Designing a minibinder for a YkgJ family cysteine cluster protein

How does a small helical protein grip a surface that is both acidic and oily? This site, on a YkgJ family cysteine cluster protein from Betaproteobacteria, mixes aromatic rings that favor burial with carboxylates that need water or a polar partner. A binder has to cover the former without stranding the latter.

The target sequence: MPFEHCKVCRKCCHIDEGYPALEIPLLAPEKKQWTRLVIESQCTFLGHEGCSLGDNKPFACEQYPLSFDPKQERYYFDAECPLYEQYQRDLAIDGSDAQIHFLRVRERISNLKKQNNRFLQRNFKLDQAYFDLLDLHVPSKLI

The 73-residue starting binder: NHEAERLEGIRMSLKWMEVNTNILMIVMRRLEAAASGGSGASPAAIEEDRQKAGRHQRMYSRFYERLMELLAQ

Predicted starting complex, target first:
């Protein structure tokens, strides 16, 4: 899926000149696979077809380009991802790749709100620092 | 405690204002080099840098506003 392989992973996989090295926030189960995951300019798992980790991506990478504010319970979208307008339009379409991605992320966030809300807070603080976040209009049927 | 979290928020706001200032300087130097005609940058690369400059100005302003909120407490 071009949306998933090339563009969804790009921001998490690259960091522009001048930023401090990005340490990807990891959940406890994910720390069993990686002690630390740090991006200084380009992630070592980025391959020709996108992220080589596939379904084993950390949550922080899986959610991209979405960001979730656990205090306001609002979703945001990274302005550097070129798919914002398409994602926004397609989110209302049942079975679209955007809707499938959103629902998967929403399910993960629902579980984390119960089990590790502090992780969600930490993750959102990093997103606010590294990303220029746009408002995302989520159709009420998806909430 | 409350005061420790406030001071940490102040520290973090100042850190990210500095990061965005540094990136803005990098971008502005690239744009100046492109305007002088010596860099060979494409029109698309120049436009991307203009967008980056705007982004880092917005990000600086967001952290500045947060800093002012924390100082007012």
């Amino acid at each position: 899926m071009p949306f998933e392989h090339c563009k969804v992973c790009r921001k998490c996989c690259h960091i522009d000149e001048g930023y401090p090295a990005l340490e990807i926030p990891l959940l406890a189960p994910e720390k069993k696979q990686w002690t630390r995951l740090v991006i200084e300019s380009q992630c070592t798992f980025l391959g020709h077809e996108g992220c080589s980790l596939g379904d084993n991506k950390p949550f922080a990478c899986e959610q991209y380009p979405l960001s979730f504010d656990p205090k306001q319970e609002r979703y945001y979208f990274d302005a550097e991802c070129p798919l914002y307008e398409q994602y926004q339009r397609d989110l209302a379409i049942d079975g679209s790749d955007a809707q499938i991605h959103f629902l998967r992320v929403r399910e993960r966030i629902s579980n984390l709100k119960k089990q590790n809300n502090r992780f969600l807070q930490r993750n959102f603080k990093l997103d606010q620092a590294y990303f220029d976040l746009l408002d995302l209009h989520v159709p009420s049927k998806l909430i | 405690n409350h005061e420790a979290e406030r001071l940490e928020g102040i520290r973090m706001s100042l850190k990210w204002m500095e990061v965005n200032t540094n990136i803005l300087m990098i971008v502005m130097r690239r744009l100046e080099a492109a305007a002088s005609g010596g860099s060979g940058a494409s029109p698309a690369a120049i436009e991307e840098d203009r967008q980056k400059a705007g982004r880092h100005q917005r990000m600086y302003s967001r952290f500045y506003e947060r800093l002012m909120e924390l100082l007012a407490q």

Every structure and binding outcome described here was computed rather than measured.

At the start, W16, V19, I23 and I26 on the binder's first helix lay along the target loop from E17 to P20, with W16 also reaching target A129 and Y130. On the second helix, H56, M59 and F63 supplied more packing, while K52, R55, R58 and R62 formed salt bridges with the target's D16, E80 and D132. Each candidate was made by replacing binder residues in the best design so far.

Candidate 1. In terms of predicted binding, I23K/I26L/F63Y was a large step backward from the starting design. I23 had rested against target G18 and Y19, I26 against target E17, and F63 against target A129. The variant could not be placed reliably on the target. Burying a charged lysine against the loop may have been costly, but the replacements were not separated.

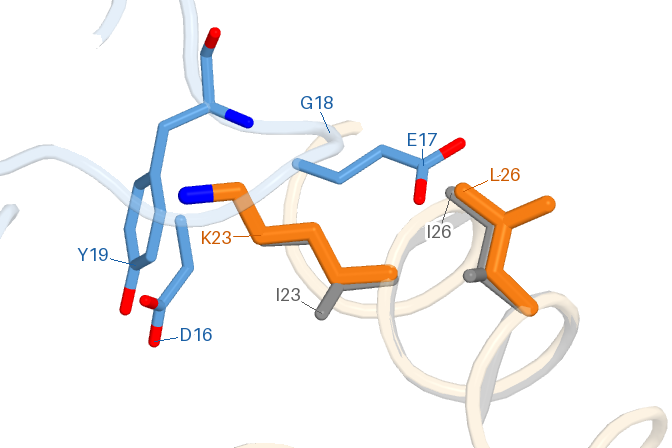
I23K and I26L overlaid on the earlier pose near target D16, E17, G18 and Y19, with old side chains gray, new ones orange and target residues blue. In every panel, a dashed line is a polar contact in that particular model; the text goes by what most predictions agree on, which may be fewer bonds.

Candidate 2. By the model's reckoning, the I23Y variant was a far weaker binder than the starting design. This replacement alone left no convincing bound arrangement. Target G18 has no side chain, so the isoleucine had been lying against backbone, where there was probably too little room for a tyrosine ring.

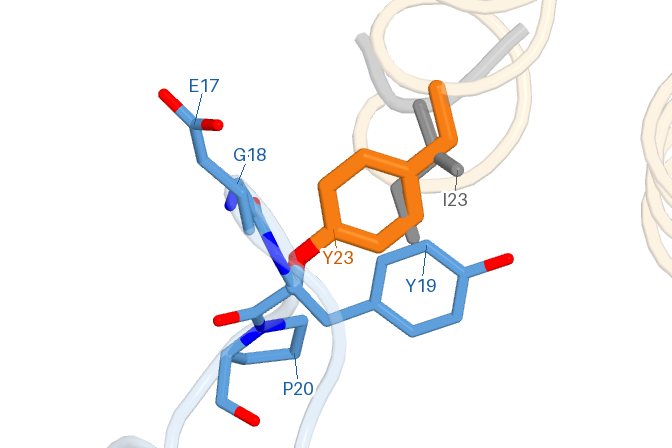
I23Y beside target E17, G18, Y19 and P20.

Candidate 3. It seemed that E48D left predicted affinity about where it was. Shortening this acid on the second helix preserved its charge, and neither version made a lasting contact with the target. The starting design stayed.

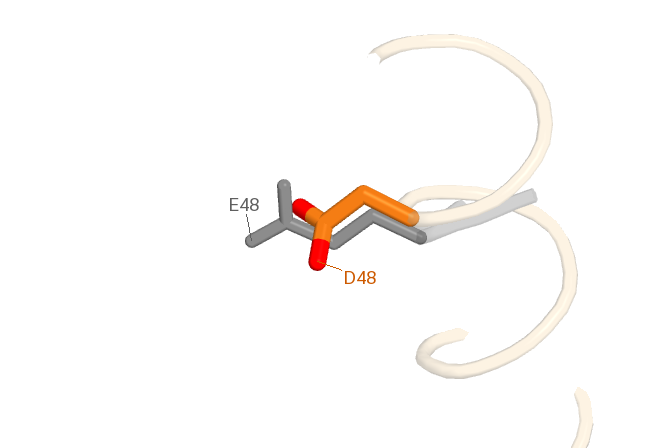
E48D, with no target residue near enough to draw.

Candidate 4. Binding was computed for K52A, and the replacement hurt. Lysine had formed a salt bridge with target D16, whereas alanine made no steady contact. Binder V19 also lost its packing against target Y19, suggesting that the charge pair helped seat the binder along this loop.

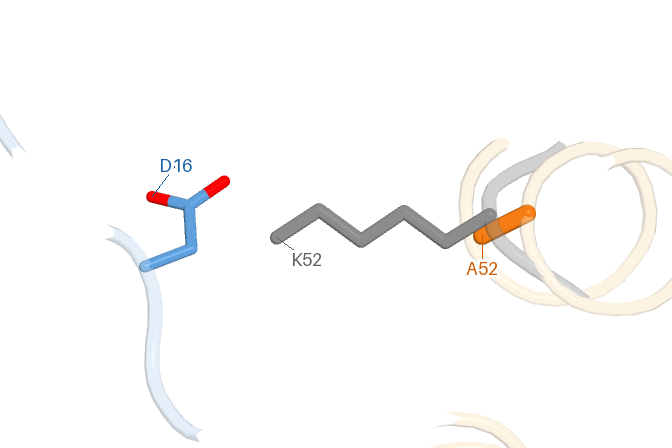
K52A beside target D16.

Candidate 5. The I23A variant was a keeper, predicted to bind far better, and became the best design so far. Alanine gave up the contact with target G18 but still touched target Y19. Binder N20 now packed against that tyrosine and hydrogen-bonded to it, and binder R55 gained a salt bridge to target D16. In exchange, binder K52 lost its bridge to D16, and binder H56 its packing against Y19. The smaller side chain plausibly let the helix settle more snugly against the loop.

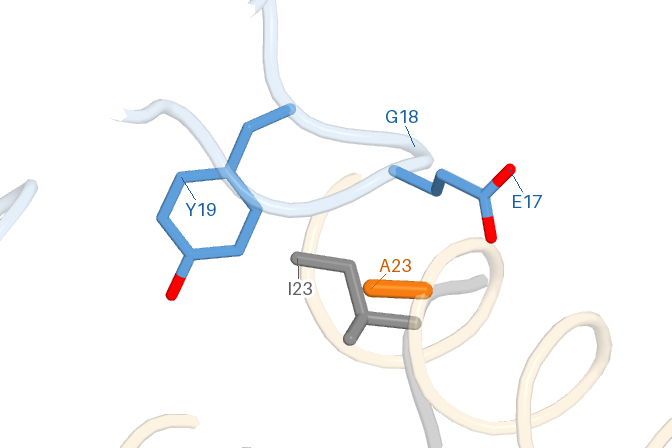
I23A beside target E17, G18 and Y19.

Candidate 6. In terms of modelled binding, M12E/I46V/E69A was neither a gain nor a loss relative to the I23A design, and was not kept. The new E12 formed a salt bridge with target K125, where methionine had had no regular partner. Binder positions 46 and 69 stayed out of contact. An exposed salt bridge may earn little, since water already stabilizes both charges.

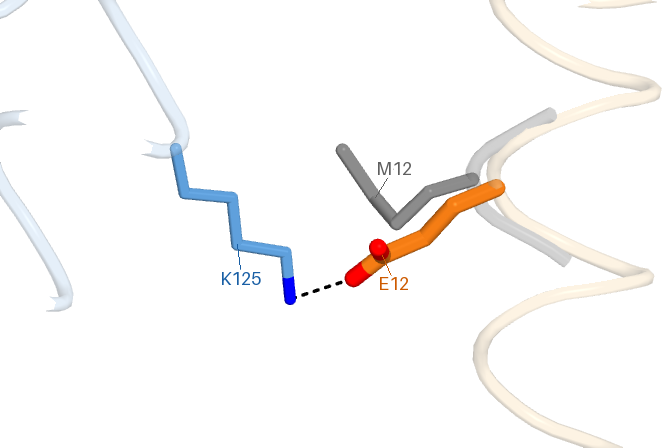
M12E beside target K125.

Candidate 7. By the model's reckoning, A23V/I26V/H56F made a weaker binder than the best design so far. V23 regained contact with target G18, and F56 reached target Y19 while keeping the histidine's contact with target D16. However, the shorter V26 no longer held target E17, and binder R30 lost its salt bridge to that same glutamate. Renewed crowding at position 23 or the loosened hold on E17 could explain the decline.

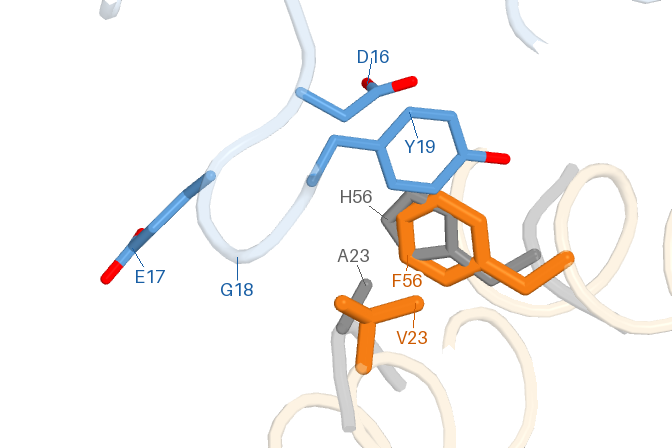
A23V and H56F beside target D16, E17, G18 and Y19.

Candidate 8. It appeared that R30M/R58I/R62F left predicted affinity far lower. R30 had paired with target E17, and both R58 and R62 with target D132. With hydrophobic residues in their places, no dependable pose emerged. Such side chains cannot compensate a carboxylate for lost water, a likely reason for their combined effect.

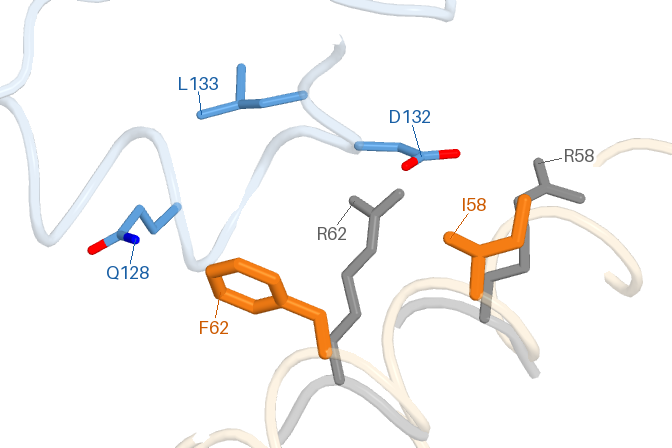
R62F and R58I overlaid on the earlier pose near target Q128, D132 and L133.

Candidate 9. Binding was modelled for K52Q/R55K/R58A, which hurt it badly. K52 had only grazed target D16, but R55 had bridged to target D16 and E80, and R58 to target D132. The variant's placement was too uncertain to read new contacts. R55K preserved a positive charge while the other replacements removed theirs, so weaker attraction to the acidic patch was a reasonable suspect.

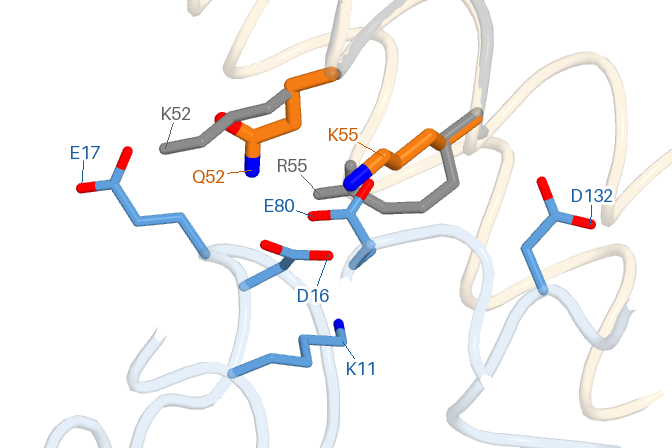
R55K and K52Q overlaid on the earlier pose near target K11, D16, E17, E80 and D132.

Candidate 10. The N20S/I26V/F63Y variant was one to drop, with far worse predicted binding and no trustworthy pose. Serine may have been too short to reproduce N20's hydrogen bond and packing with target Y19, and valine too short to reach target E17. Tyrosine also added a hydroxyl to the ring that had met target A129. Any of these could have contributed.

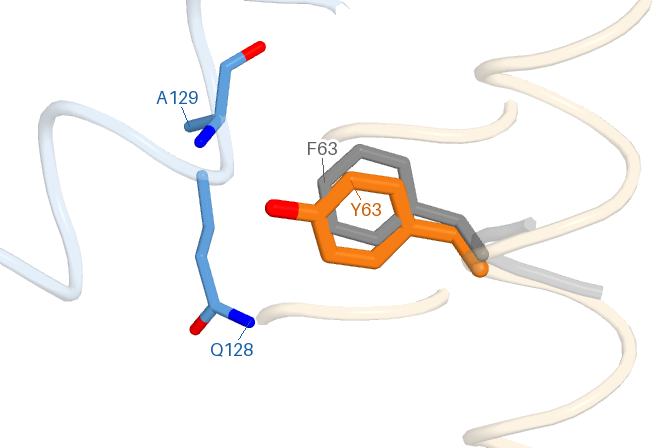
F63Y beside target Q128 and A129.

Candidate 11. In terms of predicted binding, V19I/R29N/Y60F was level with the best design so far and was not carried forward. Isoleucine lay against target Y19 and P20 just as valine had, so its extra carbon seemed to be tolerated. Binder positions 29 and 60 had no persistent target contact before or after.

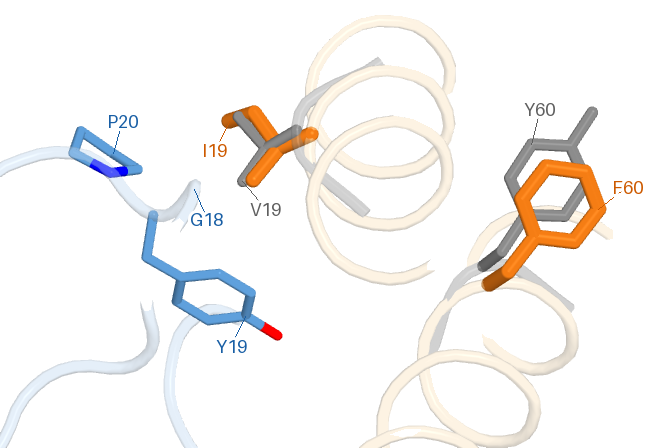
V19I and Y60F with target G18, Y19 and P20.

Candidate 12. The model judged the R58Y variant a weaker binder than the best design so far. Tyrosine packed against target D132 but could not replace the arginine's salt bridge. Binder R62 also lost its bridge to that aspartate, and binder R55 its packing there. Although binder H56 regained target Y19, the result suggested that charge pairing around D132 mattered more.

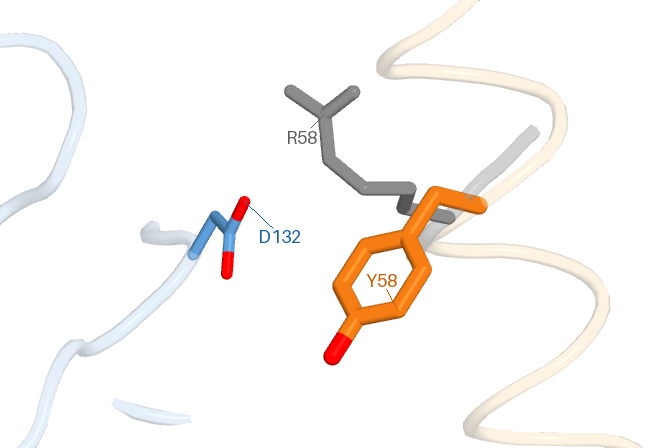
R58Y beside target D132.

Candidate 13. It seemed that Y64R left computed affinity essentially unchanged, and it was not kept. Neither side chain engaged the target steadily. Extra positive charge apparently offered little without an acid to pair with.

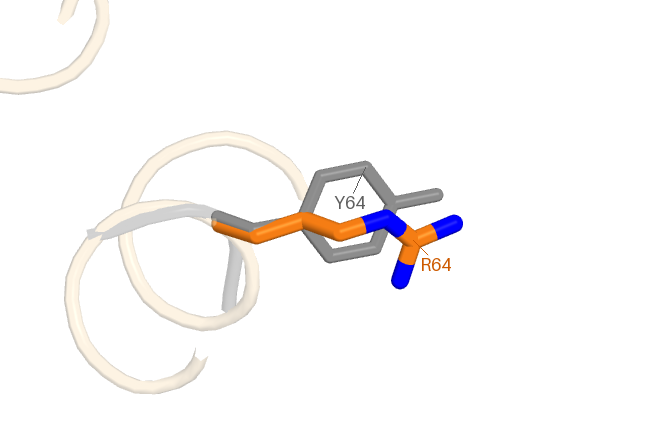
Y64R, with no target residue close enough to show.

Candidate 14. Binding was predicted for A23L/R30F/R55Y, which reduced it sharply and left no credible pose. Leucine restored bulk where alanine had fitted against target Y19. The aromatic replacements removed the charges that had linked R30 to target E17 and R55 to target D16 and E80. Both crowding and lost salt bridges were plausible causes.

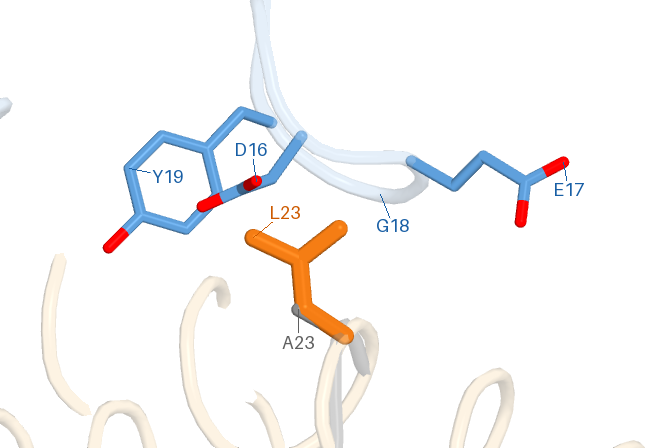
A23L overlaid on the earlier pose near target D16, E17, G18 and Y19.

Candidate 15. The I26L/K52E/M59L variant was dropped, as it was expected to bind far worse. Its position on the target was unresolved. K52E put a negative charge where lysine had brushed target D16, inviting repulsion. The leucines also reshaped side chains that had fitted against the target, I26 at E17 and M59 at F131 and D132, so charge could not be blamed alone.

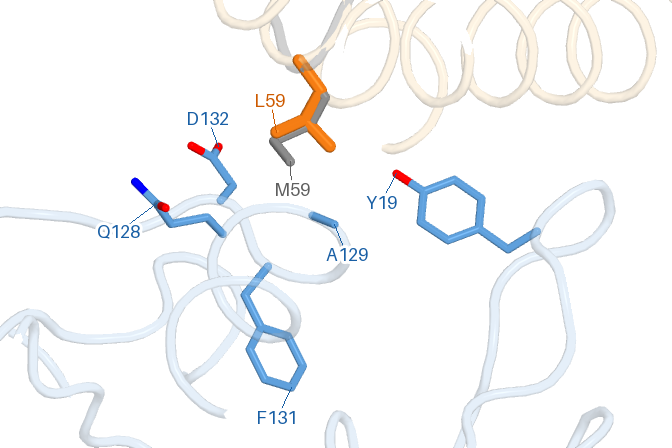
M59L overlaid on the earlier pose near target Y19, Q128, A129, F131 and D132.

Candidate 16. In terms of predicted binding, M12E/R55K/F63W was an improvement over the best design so far, and was kept. E12 paired with target K125, and W63 set a larger ring against target A129. K55 retained the arginine's salt bridges and packing while adding a hydrogen bond to the backbone of target Y130. Binder K52 regained its bridge to target D16 and packed against both D16 and E80. No replacement was tested alone, though M12E had formed the same bridge in candidate 6 without a net gain.

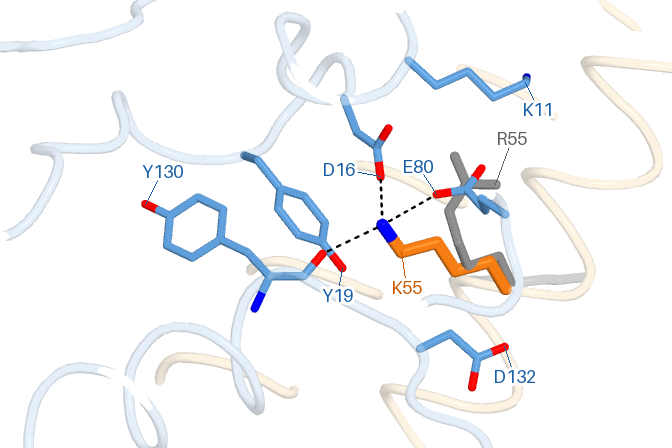
R55K among target K11, D16, Y19, E80, Y130 and D132.

The best design overall was candidate 16, which carried M12E/I23A/R55K/F63W and was predicted to bind far better than the start, with a confidently modelled interface.

Its sequence: NHEAERLEGIRESLKWMEVNTNALMIVMRRLEAAASGGSGASPAAIEEDRQKAGKHQRMYSRWYERLMELLAQ

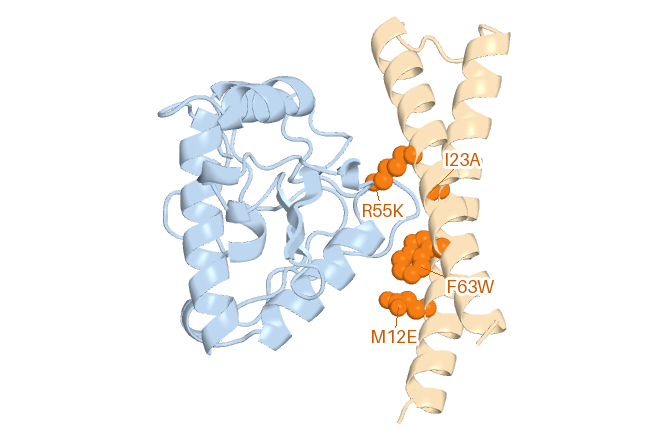
The final complex, with the target pale blue, the binder pale orange and side chains that differ from the start as orange spheres.

What did this target want? Along the first helix, the predictions favored a close fit around target Y19: aromatic W16, valine or isoleucine at binder position 19, hydrogen-bonding N20 and, most clearly, a small alanine at position 23. Binder I26 and R30 held target E17 through packing and charge, respectively.

On the second helix, the predictions favored positive side chains facing the acids, with lysines at 52 and 55 for target D16 and E80, and arginines at 58 and 62 for target D132. Binder M59 and W63 supplied hydrophobic cover around target A129, although W63, K55 and E12 earned their places only as a group. The things to avoid were bulk at binder position 23 and neutral or acidic replacements for the basic residues facing the target's carboxylates.